Scientist: The surface our nanobody covers mixes acidic side chains with hydrophobic ones, on strands, loops and a helix of immunity protein 35 from a Chitinophaga polymorphic toxin system. Both chains are numbered sequentially, without antibody numbering.

The target is: MSMITLDDAINIAREYLHSVRVTPPLELELLLDDVIEFEYGWVFFYQSKEYLKTGDILDALGGNAPIIVNKFDGSLHITGTAHPVEKYISDYVKDLKK

The starting nanobody is: QVQLVESGGGLVQAGGSLRLSCGASGTLFSSAILGWYRQASGKQRELVASILSSGLTYYADSVKGRFTISRDNAKNTVYLQMNSLKPEDTAVYYCKALQVGRFGPASYWGQGTQVTVSS

Modelled complex:
Amino acid sequence: MSMITLDDAINIAREYLHSVRVTPPLELELLLDDVIEFEYGWVFFYQSKEYLKTGDILDALGGNAPIIVNKFDGSLHITGTAHPVEKYISDYVKDLKK
Amino acid sequence: QVQLVESGGGLVQAGGSLRLSCGASGTLFSSAILGWYRQASGKQRELVASILSSGLTYYADSVKGRFTISRDNAKNTVYLQMNSLKPEDTAVYYCKALQVGRFGPASYWGQGTQVTVSS
């Protein structure tokens, strides 16, 4: 079974980020040093570009749920911020097996 | 503020075994996701194995069944047991810790340890 590459997944996640609308408007960037790979895909984190430049907490985006990209079909799943990321990974895997 | 130090690398004959250790200094949250990566000369760094705080593991297909990742949270240490070593396992092996805090994730890398498997 052919899998997509990490580069493919990055492109998918970036296209999603272009669609995200936040208030106030912020430019967003993937945190490519912080990728979690698991059996069915990758988890990407993201943040405002301004916070990444300044380190100023006032520039930080809140509520920025990590994104899962499936390595087999390229589908994208938005997680949440209410639980540890590992719970979202576990729930995602359970949902795939239904 | 977190430093990771790998040990246990070296030269080994094909078919042999090595155990890598990675100790963390500083504050390492018990919820960290820990992993081993490797980079062979002229190649991109690749994930070898990872272990979540829950104990859930992932292995690259090339090492599945031969390598075992484990963690000891009391010692802030992650291990990689490498059995049935092959020349293609030759690489610099890196430890990685990813912590997700209030303001997002942070990743920490070790400096690497060389593993060389001779035929």

Colleague: Every structure and binding effect we discuss is a computed prediction, not a measurement. Initially, the binder's CDR1 and CDR2 meet target Glu86, with CDR2 also reaching Phe38 and Glu39. CDR3 lies over target Asp33, Asp34, Ile36 and Phe45.

Scientist: The first round is S53Y+A106K. Binder Ser53 hydrogen-bonds to target Glu86 through backbone and side chain, while binder Ala106 grazes target Asp34.

Colleague: The pair is predicted to be harmless, but no better, so the parent sequence stays. Tyrosine keeps the backbone bond, suggesting the serine hydroxyl is dispensable here. Lysine still only grazes Asp34.

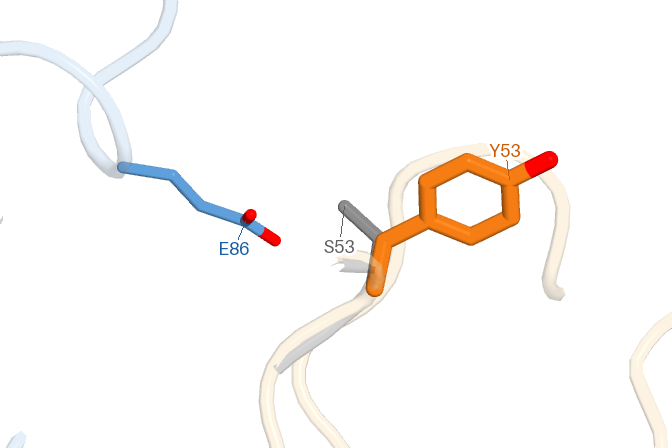
S53Y beside target Glu86, with the old side chain gray, the new one orange and target residues blue. These views use one predicted model apiece and draw its polar contacts as dashes; the discussion ignores those that don't recur across predictions.

Scientist: What about L56M+R102I+F103N? Of these binder residues, only Phe103 has a steady contact, against target Ile57.

Colleague: A predicted gain, and this becomes the parent sequence. None of the new residues touches the target steadily, and binder Leu98 leaves target Ile36, so the contacts don't explain it.

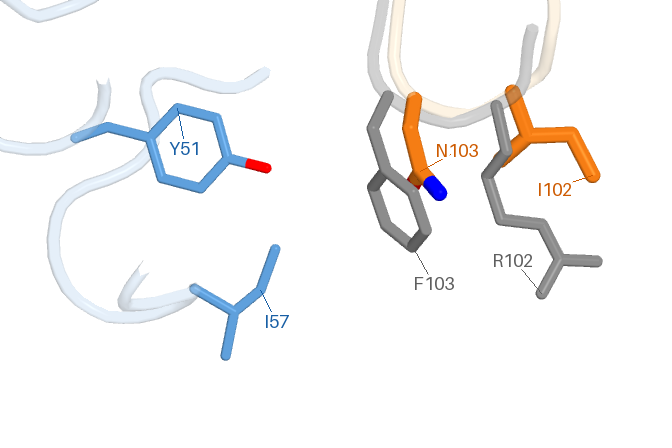
F103N and R102I with target Tyr51 and Ile57.

Scientist: Next is L52T+P105V+S107N. Binder Leu52 rests on target Glu86, binder Pro105 on target Leu31, Asp34 and Phe45, and binder Ser107 hydrogen-bonds to target Asp34 and the Asp33 backbone.

Colleague: The predicted loss is large, with no reliable placement for the binder, so we discard it. Three contact points change together, and none can be singled out.

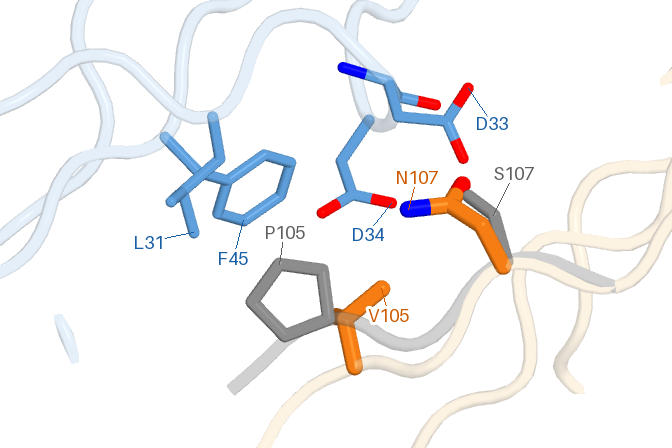
P105V and S107N overlaid near target Leu31, Asp33, Asp34 and Phe45.

Scientist: And L52A+L98I+S107N? This involves two of the same positions, plus binder Leu98 in CDR3, which lies against target Asp34.

Colleague: It is predicted to be very harmful, again leaving the complex uncertain. Alanine may be too short to replace leucine's packing, and isoleucine branches nearer the backbone, which could alter the fit.

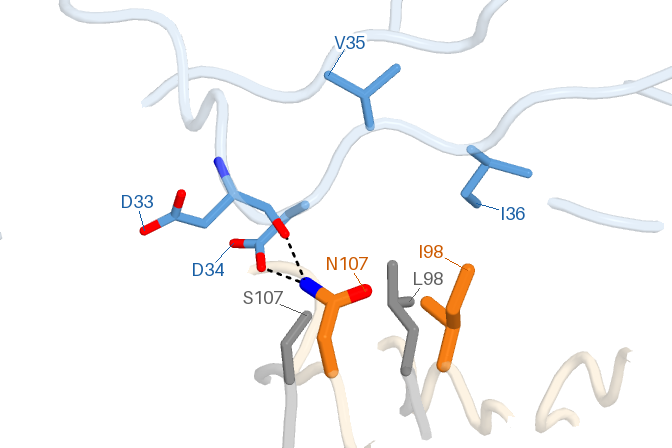
S107N and L98I with target Asp33, Asp34 and Ile36.

Scientist: Take S50A+S107K. Binder Ser50 in CDR2 just brushes target Glu37, and binder Ser107 bonds to the two target aspartates.

Colleague: Another large predicted loss, without a dependable binding mode. Lysine seems a natural partner for acids, but it may be too long for those close hydrogen bonds.

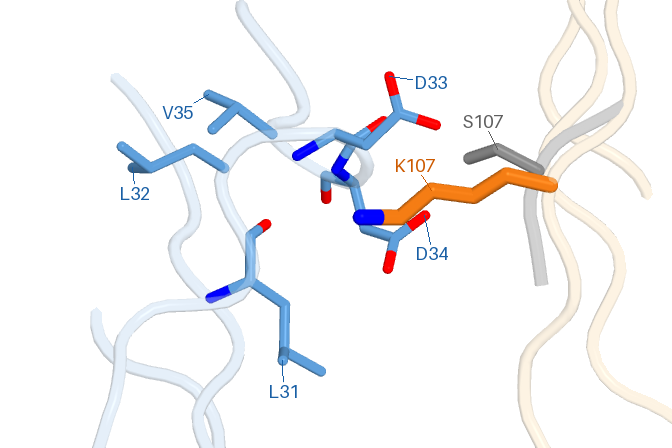
S107K overlaid near target Asp33 and Asp34.

Scientist: How does S50K+L98V do, at the binder residues beside target Glu37 and Asp34, respectively?

Colleague: It is predicted to be strongly harmful, and the binder finds no clear position. Lysine may crowd a space that fits serine, or valine may fall short of the target.

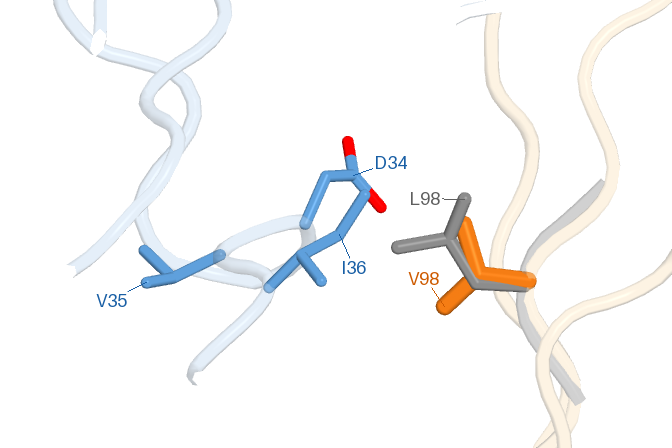
L98V overlaid near target Asp34, Val35 and Ile36.

Scientist: Then S53G+L98R, replacing the binder serine bonded to target Glu86 and the leucine against target Asp34?

Colleague: A large predicted loss, with no trustworthy complex. Glycine could loosen CDR2, while arginine brings bulk and charge close to the target's hydrophobic Ile36 and Phe45.

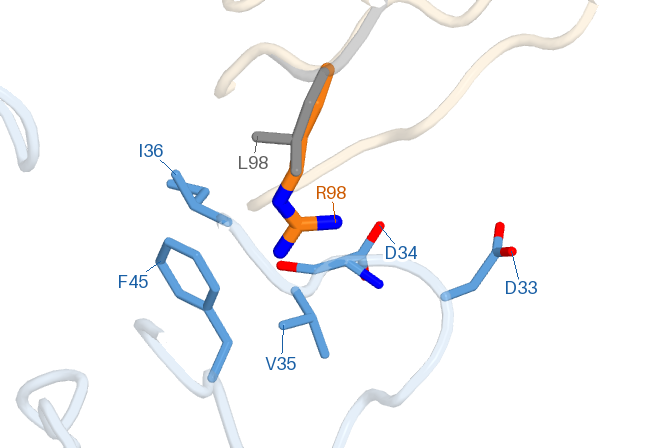
L98R overlaid near target Asp34, Ile36 and Phe45.

Scientist: Consider S54D+V100T. The backbone of binder Ser54 bonds to target Glu86, and binder Val100 sits on target Phe45.

Colleague: This round gives a predicted loss, so the parent sequence stands. Threonine stays on Phe45 and binder Leu52 reaches target Ile89, but binder positions 53 and 54 both lose their backbone bonds to Glu86. That may be the cost in this particular background.

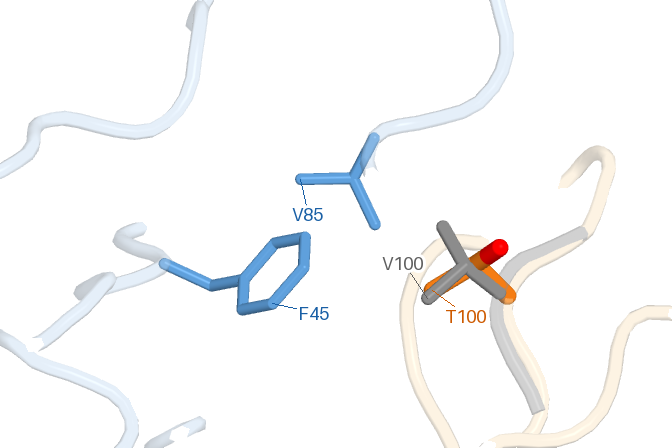
V100T with target Phe45 and Val85.

Scientist: What of L52P+S53D+Y58E? The first two binder residues contact target Glu86. Binder Tyr58 hydrogen-bonds to target Glu37 and lies along Glu37, Phe38 and Glu39.

Colleague: They are predicted to be very harmful, with the docking unresolved. Added acids facing glutamates probably repel, the aromatic ring is gone, and proline could distort CDR2.

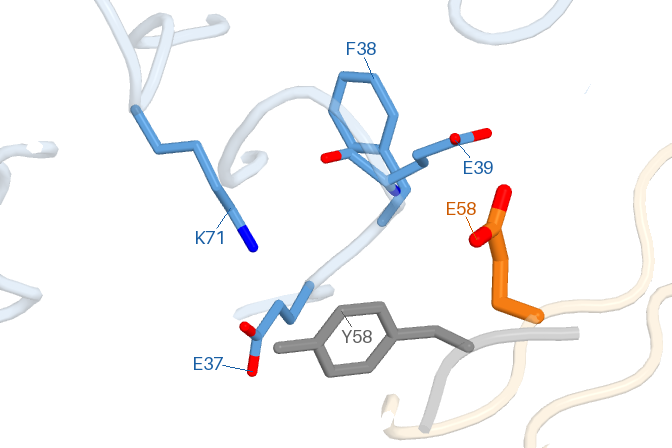
Y58E with target Glu37, Phe38, Glu39 and Lys71.

Scientist: And L52G+S54R+S107L? Binder Leu52 and Ser54 meet target Glu86, and binder Ser107 bonds to target Asp33 and Asp34.

Colleague: The predicted loss is again large, and no convincing arrangement emerges. Glycine has no side chain to pack, and leucine's cannot hydrogen-bond, so both ends of the interface may suffer.

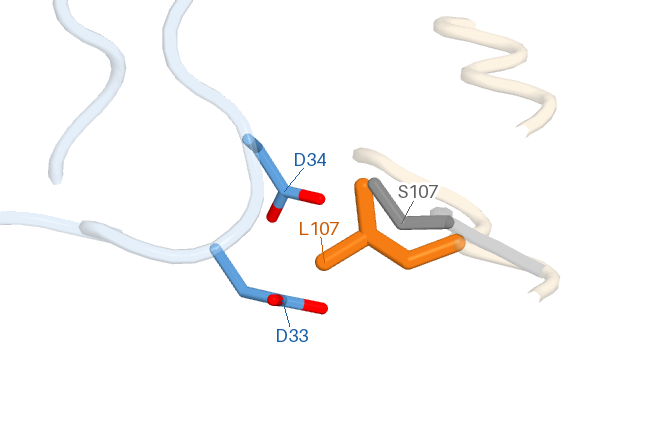
S107L overlaid near target Asp33 and Asp34.

Scientist: Now V100T+G101R+G104P+S107N, all in CDR3. Binder Val100 touches target Phe45, Ser107 bonds to the target aspartates, and neither glycine makes steady contact.

Colleague: A large predicted gain, giving a new parent sequence. Thr100 covers target Phe45 and Val85, Arg101 reaches target Pro84, and Pro104 meets target Tyr51. Asn107 keeps a bond to Asp34, and binder Asn103 gains one to target Gln47. A few contacts go, including binder Pro105 against target Leu31. Replacing two glycines may stiffen the loop while widening its reach, though no mutation earns the credit alone. Both V100T and S107N appeared in losing rounds, so context matters.

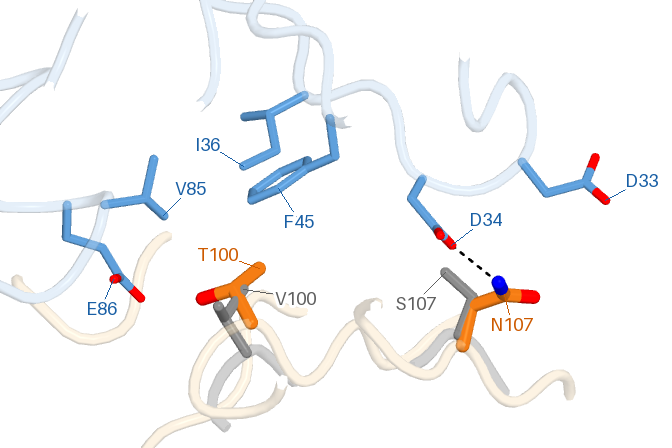
V100T and S107N with target Asp33, Asp34, Phe45 and Val85.

Scientist: What happens with T100V+N103F+N107S, restoring three starting residues? Binder Thr100 covers target Phe45 and Val85, and binder Asn107 bonds to target Asp34. Binder Asn103 bonds to target Gln47, Asn64 and the Leu61 backbone.

Colleague: The reversal is predicted to be very harmful and is dropped. Valine keeps the same partners and serine regains bonds, but phenylalanine trades the polar network for packing on target Tyr51 and Ala60. That points to position 103 as the likeliest cause.

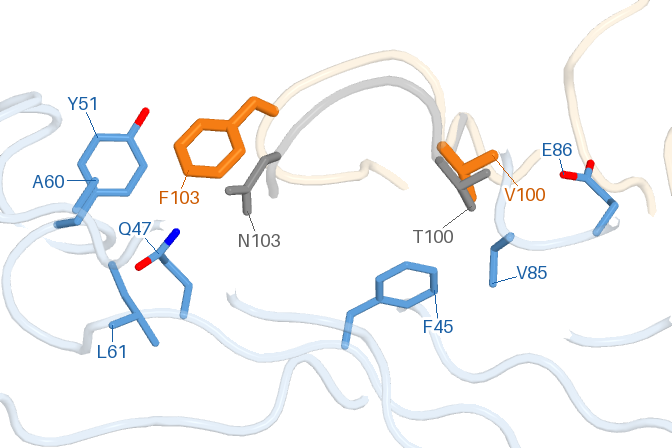
N103F and T100V with target Phe45, Gln47, Tyr51, Ala60 and Leu61.

Scientist: How about S31T+Q99H? Binder Ser31 in CDR1 skims target Glu86, and binder Gln99 has no lasting contact.

Colleague: These are predicted to be helpful, and both enter the parent sequence. Neither adds a contact, so the interface offers no explanation.

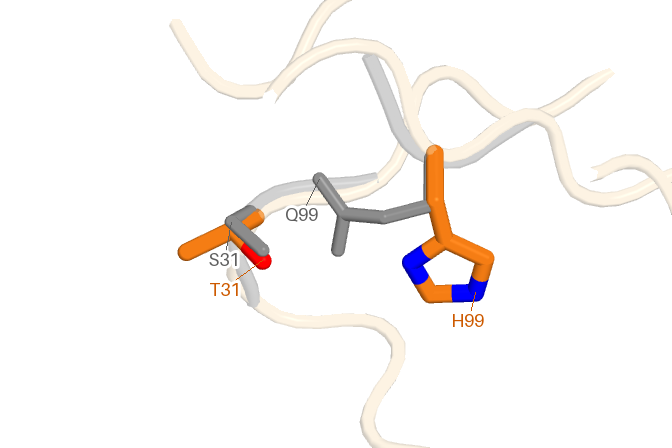
S31T and Q99H, with no target residue near enough to draw.

Scientist: Next, T31L+Y58D+P105K. Binder Thr31 skims target Glu86, binder Tyr58 lines target Glu37 through Glu39, and binder Pro105 rests on target Asp34 and Phe45.

Colleague: A large predicted loss, with no settled pose. An acid at 58 again faces target glutamates, and lysine probably fits Phe45 less well than proline's compact ring.

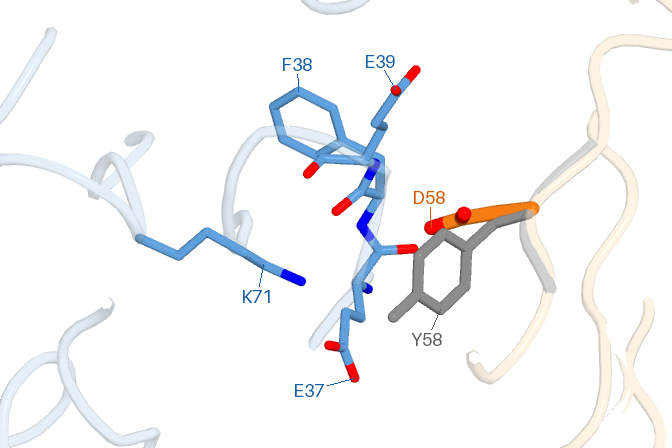
Y58D overlaid near target Glu37, Phe38, Glu39 and Lys71.

Scientist: And L52N+P105K+N107E? Binder Leu52 now touches target Glu86 and Ile89, Pro105 still rests on Asp34 and Phe45, and Asn107 bonds to Asp34.

Colleague: This set is predicted to be severely harmful, leaving the binder's position in doubt. Two nonpolar contacts turn polar, and glutamate would likely repel target Asp34.

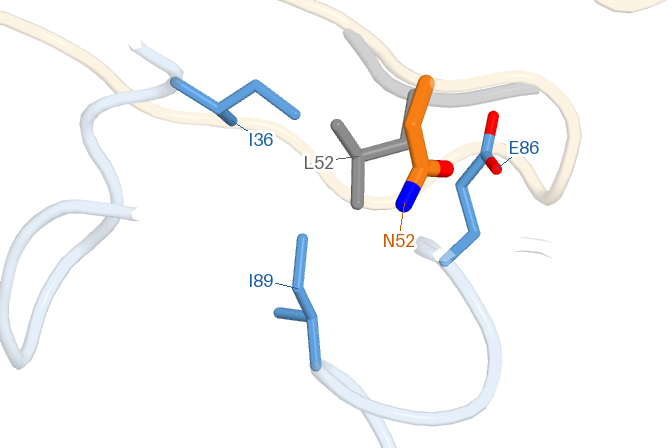
L52N overlaid near target Ile36, Glu86 and Ile89.

Scientist: What about T100I+P105Y, where both binder residues lie on target Phase-facing sides of CDR3 and touch Phe45?

Colleague: The result is a large predicted loss, with no credible docking. Both replacements are bigger, so the space around Phe45 may be tight.

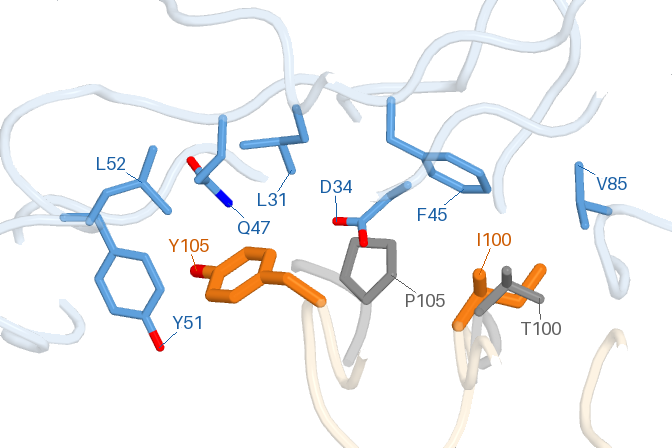
P105Y and T100I overlaid near target Asp34, Phe45 and Val85.

Scientist: Take I33N+S53N+T100I+N103L. Binder Ile33 touches target Ile36 and Glu86, and binder Ser53 bonds to Glu86. Thr100 covers target Phe45 and Val85, and Asn103 holds its polar network.

Colleague: It is predicted to be very harmful, and the complex is poorly defined. Leucine cannot reproduce the side-chain bonds at 103, and asparagine at 33 probably suits Ile36 less well.

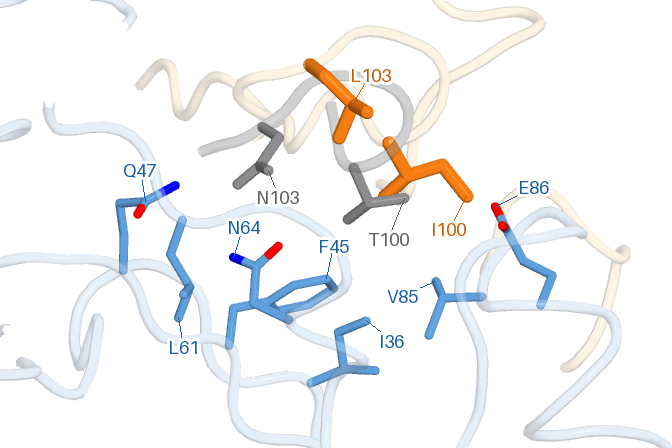
N103L and T100I overlaid near target Phe45, Gln47, Leu61 and Asn64.

Scientist: Then L28I+S54D+N103D? Binder Leu28 and Ser54 have no steady contact in this parent sequence, while Asn103 bonds to target Gln47, Asn64 and Leu61.

Colleague: These are predicted to be harmless, though they aren't kept. Asp103 loses the Leu61 bond but retains the other two, suggesting that a small hydrogen-bond acceptor suffices. Asp54 rests against target Glu86, so an acid is tolerable there in this background.

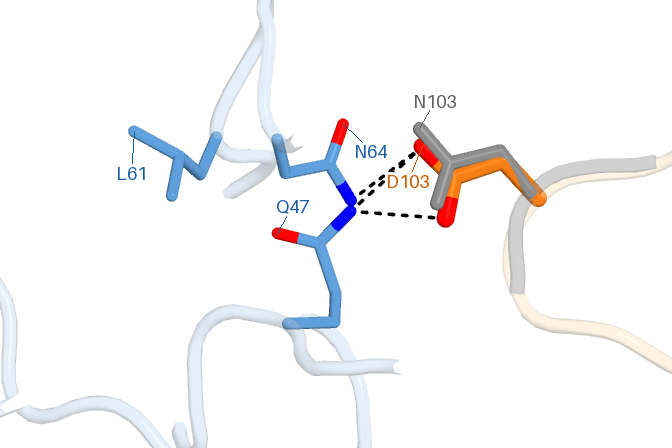
N103D with target Gln47, Leu61 and Asn64.

Scientist: And S50A+K96R+T100M+N107F? Binder Ser50 brushes target Glu37, and binder Lys96 bonds to the backbone of target Asp33. Thr100 covers target Phe45 and Val85, and Asn107 bonds to target Asp34.

Colleague: A large predicted loss, and the binder docks differently. Arg96 forms a salt bridge with target Asp8, Met100 meets target Ile12 and Gly74, and Phe107 meets target Ile4 and Asp73. The larger side chains may no longer fit the original site.

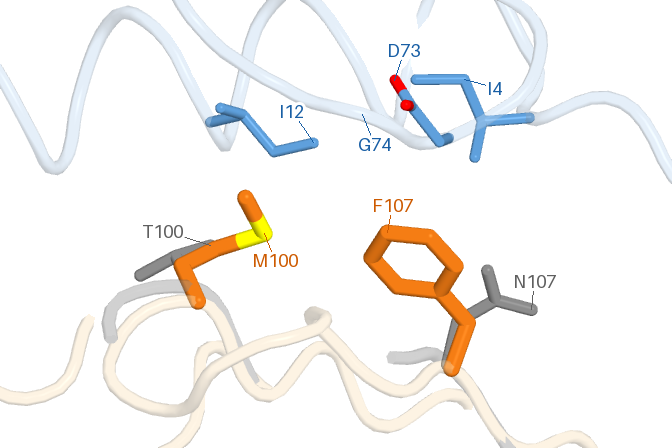
T100M and N107F with target Ile4, Ile12, Asp73 and Gly74, the old binder overlaid.

Scientist: Which design comes out best overall?

Colleague: The one carrying L56M+R102I+F103N, V100T+G101R+G104P+S107N and S31T+Q99H. It has a confidently modelled interface and a large predicted gain over the start.

Its sequence is: QVQLVESGGGLVQAGGSLRLSCGASGTLFSTAILGWYRQASGKQRELVASILSSGMTYYADSVKGRFTISRDNAKNTVYLQMNSLKPEDTAVYYCKALHTRINPPANYWGQGTQVTVSS

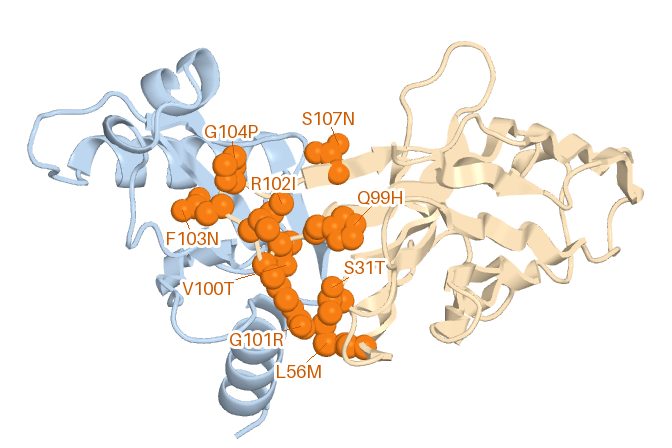
The whole final complex, target pale blue and binder pale orange, with side chains that differ from the start as orange spheres.

Scientist: So what does this target want from a binder?

Colleague: The predictions favor hydrophobic packing from binder Ile33, Leu52, Met56 and Leu98 across target Ile36, Phe38 and Ile89, with binder Tyr58 along the Glu37 to Glu39 stretch. They favor compact Thr100 and Pro105 on target Phe45, flanked by Arg101 on target Pro84 and Pro104 on target Tyr51. Small polar side chains suit binder 103, facing target Gln47 and Asn64, and 107, facing target Asp34. Binder Ser53 and Lys96 add bonds to target Glu86 and Asp33.

Since mutations came in groups, the cautions are inferences. The predictions argue against replacing Leu52 or Leu98, acids at 58, bulk at 100, 105 or 107, and hydrophobic side chains at 103. Adding positive charge just because the surface is acidic brings no dependable predicted gain.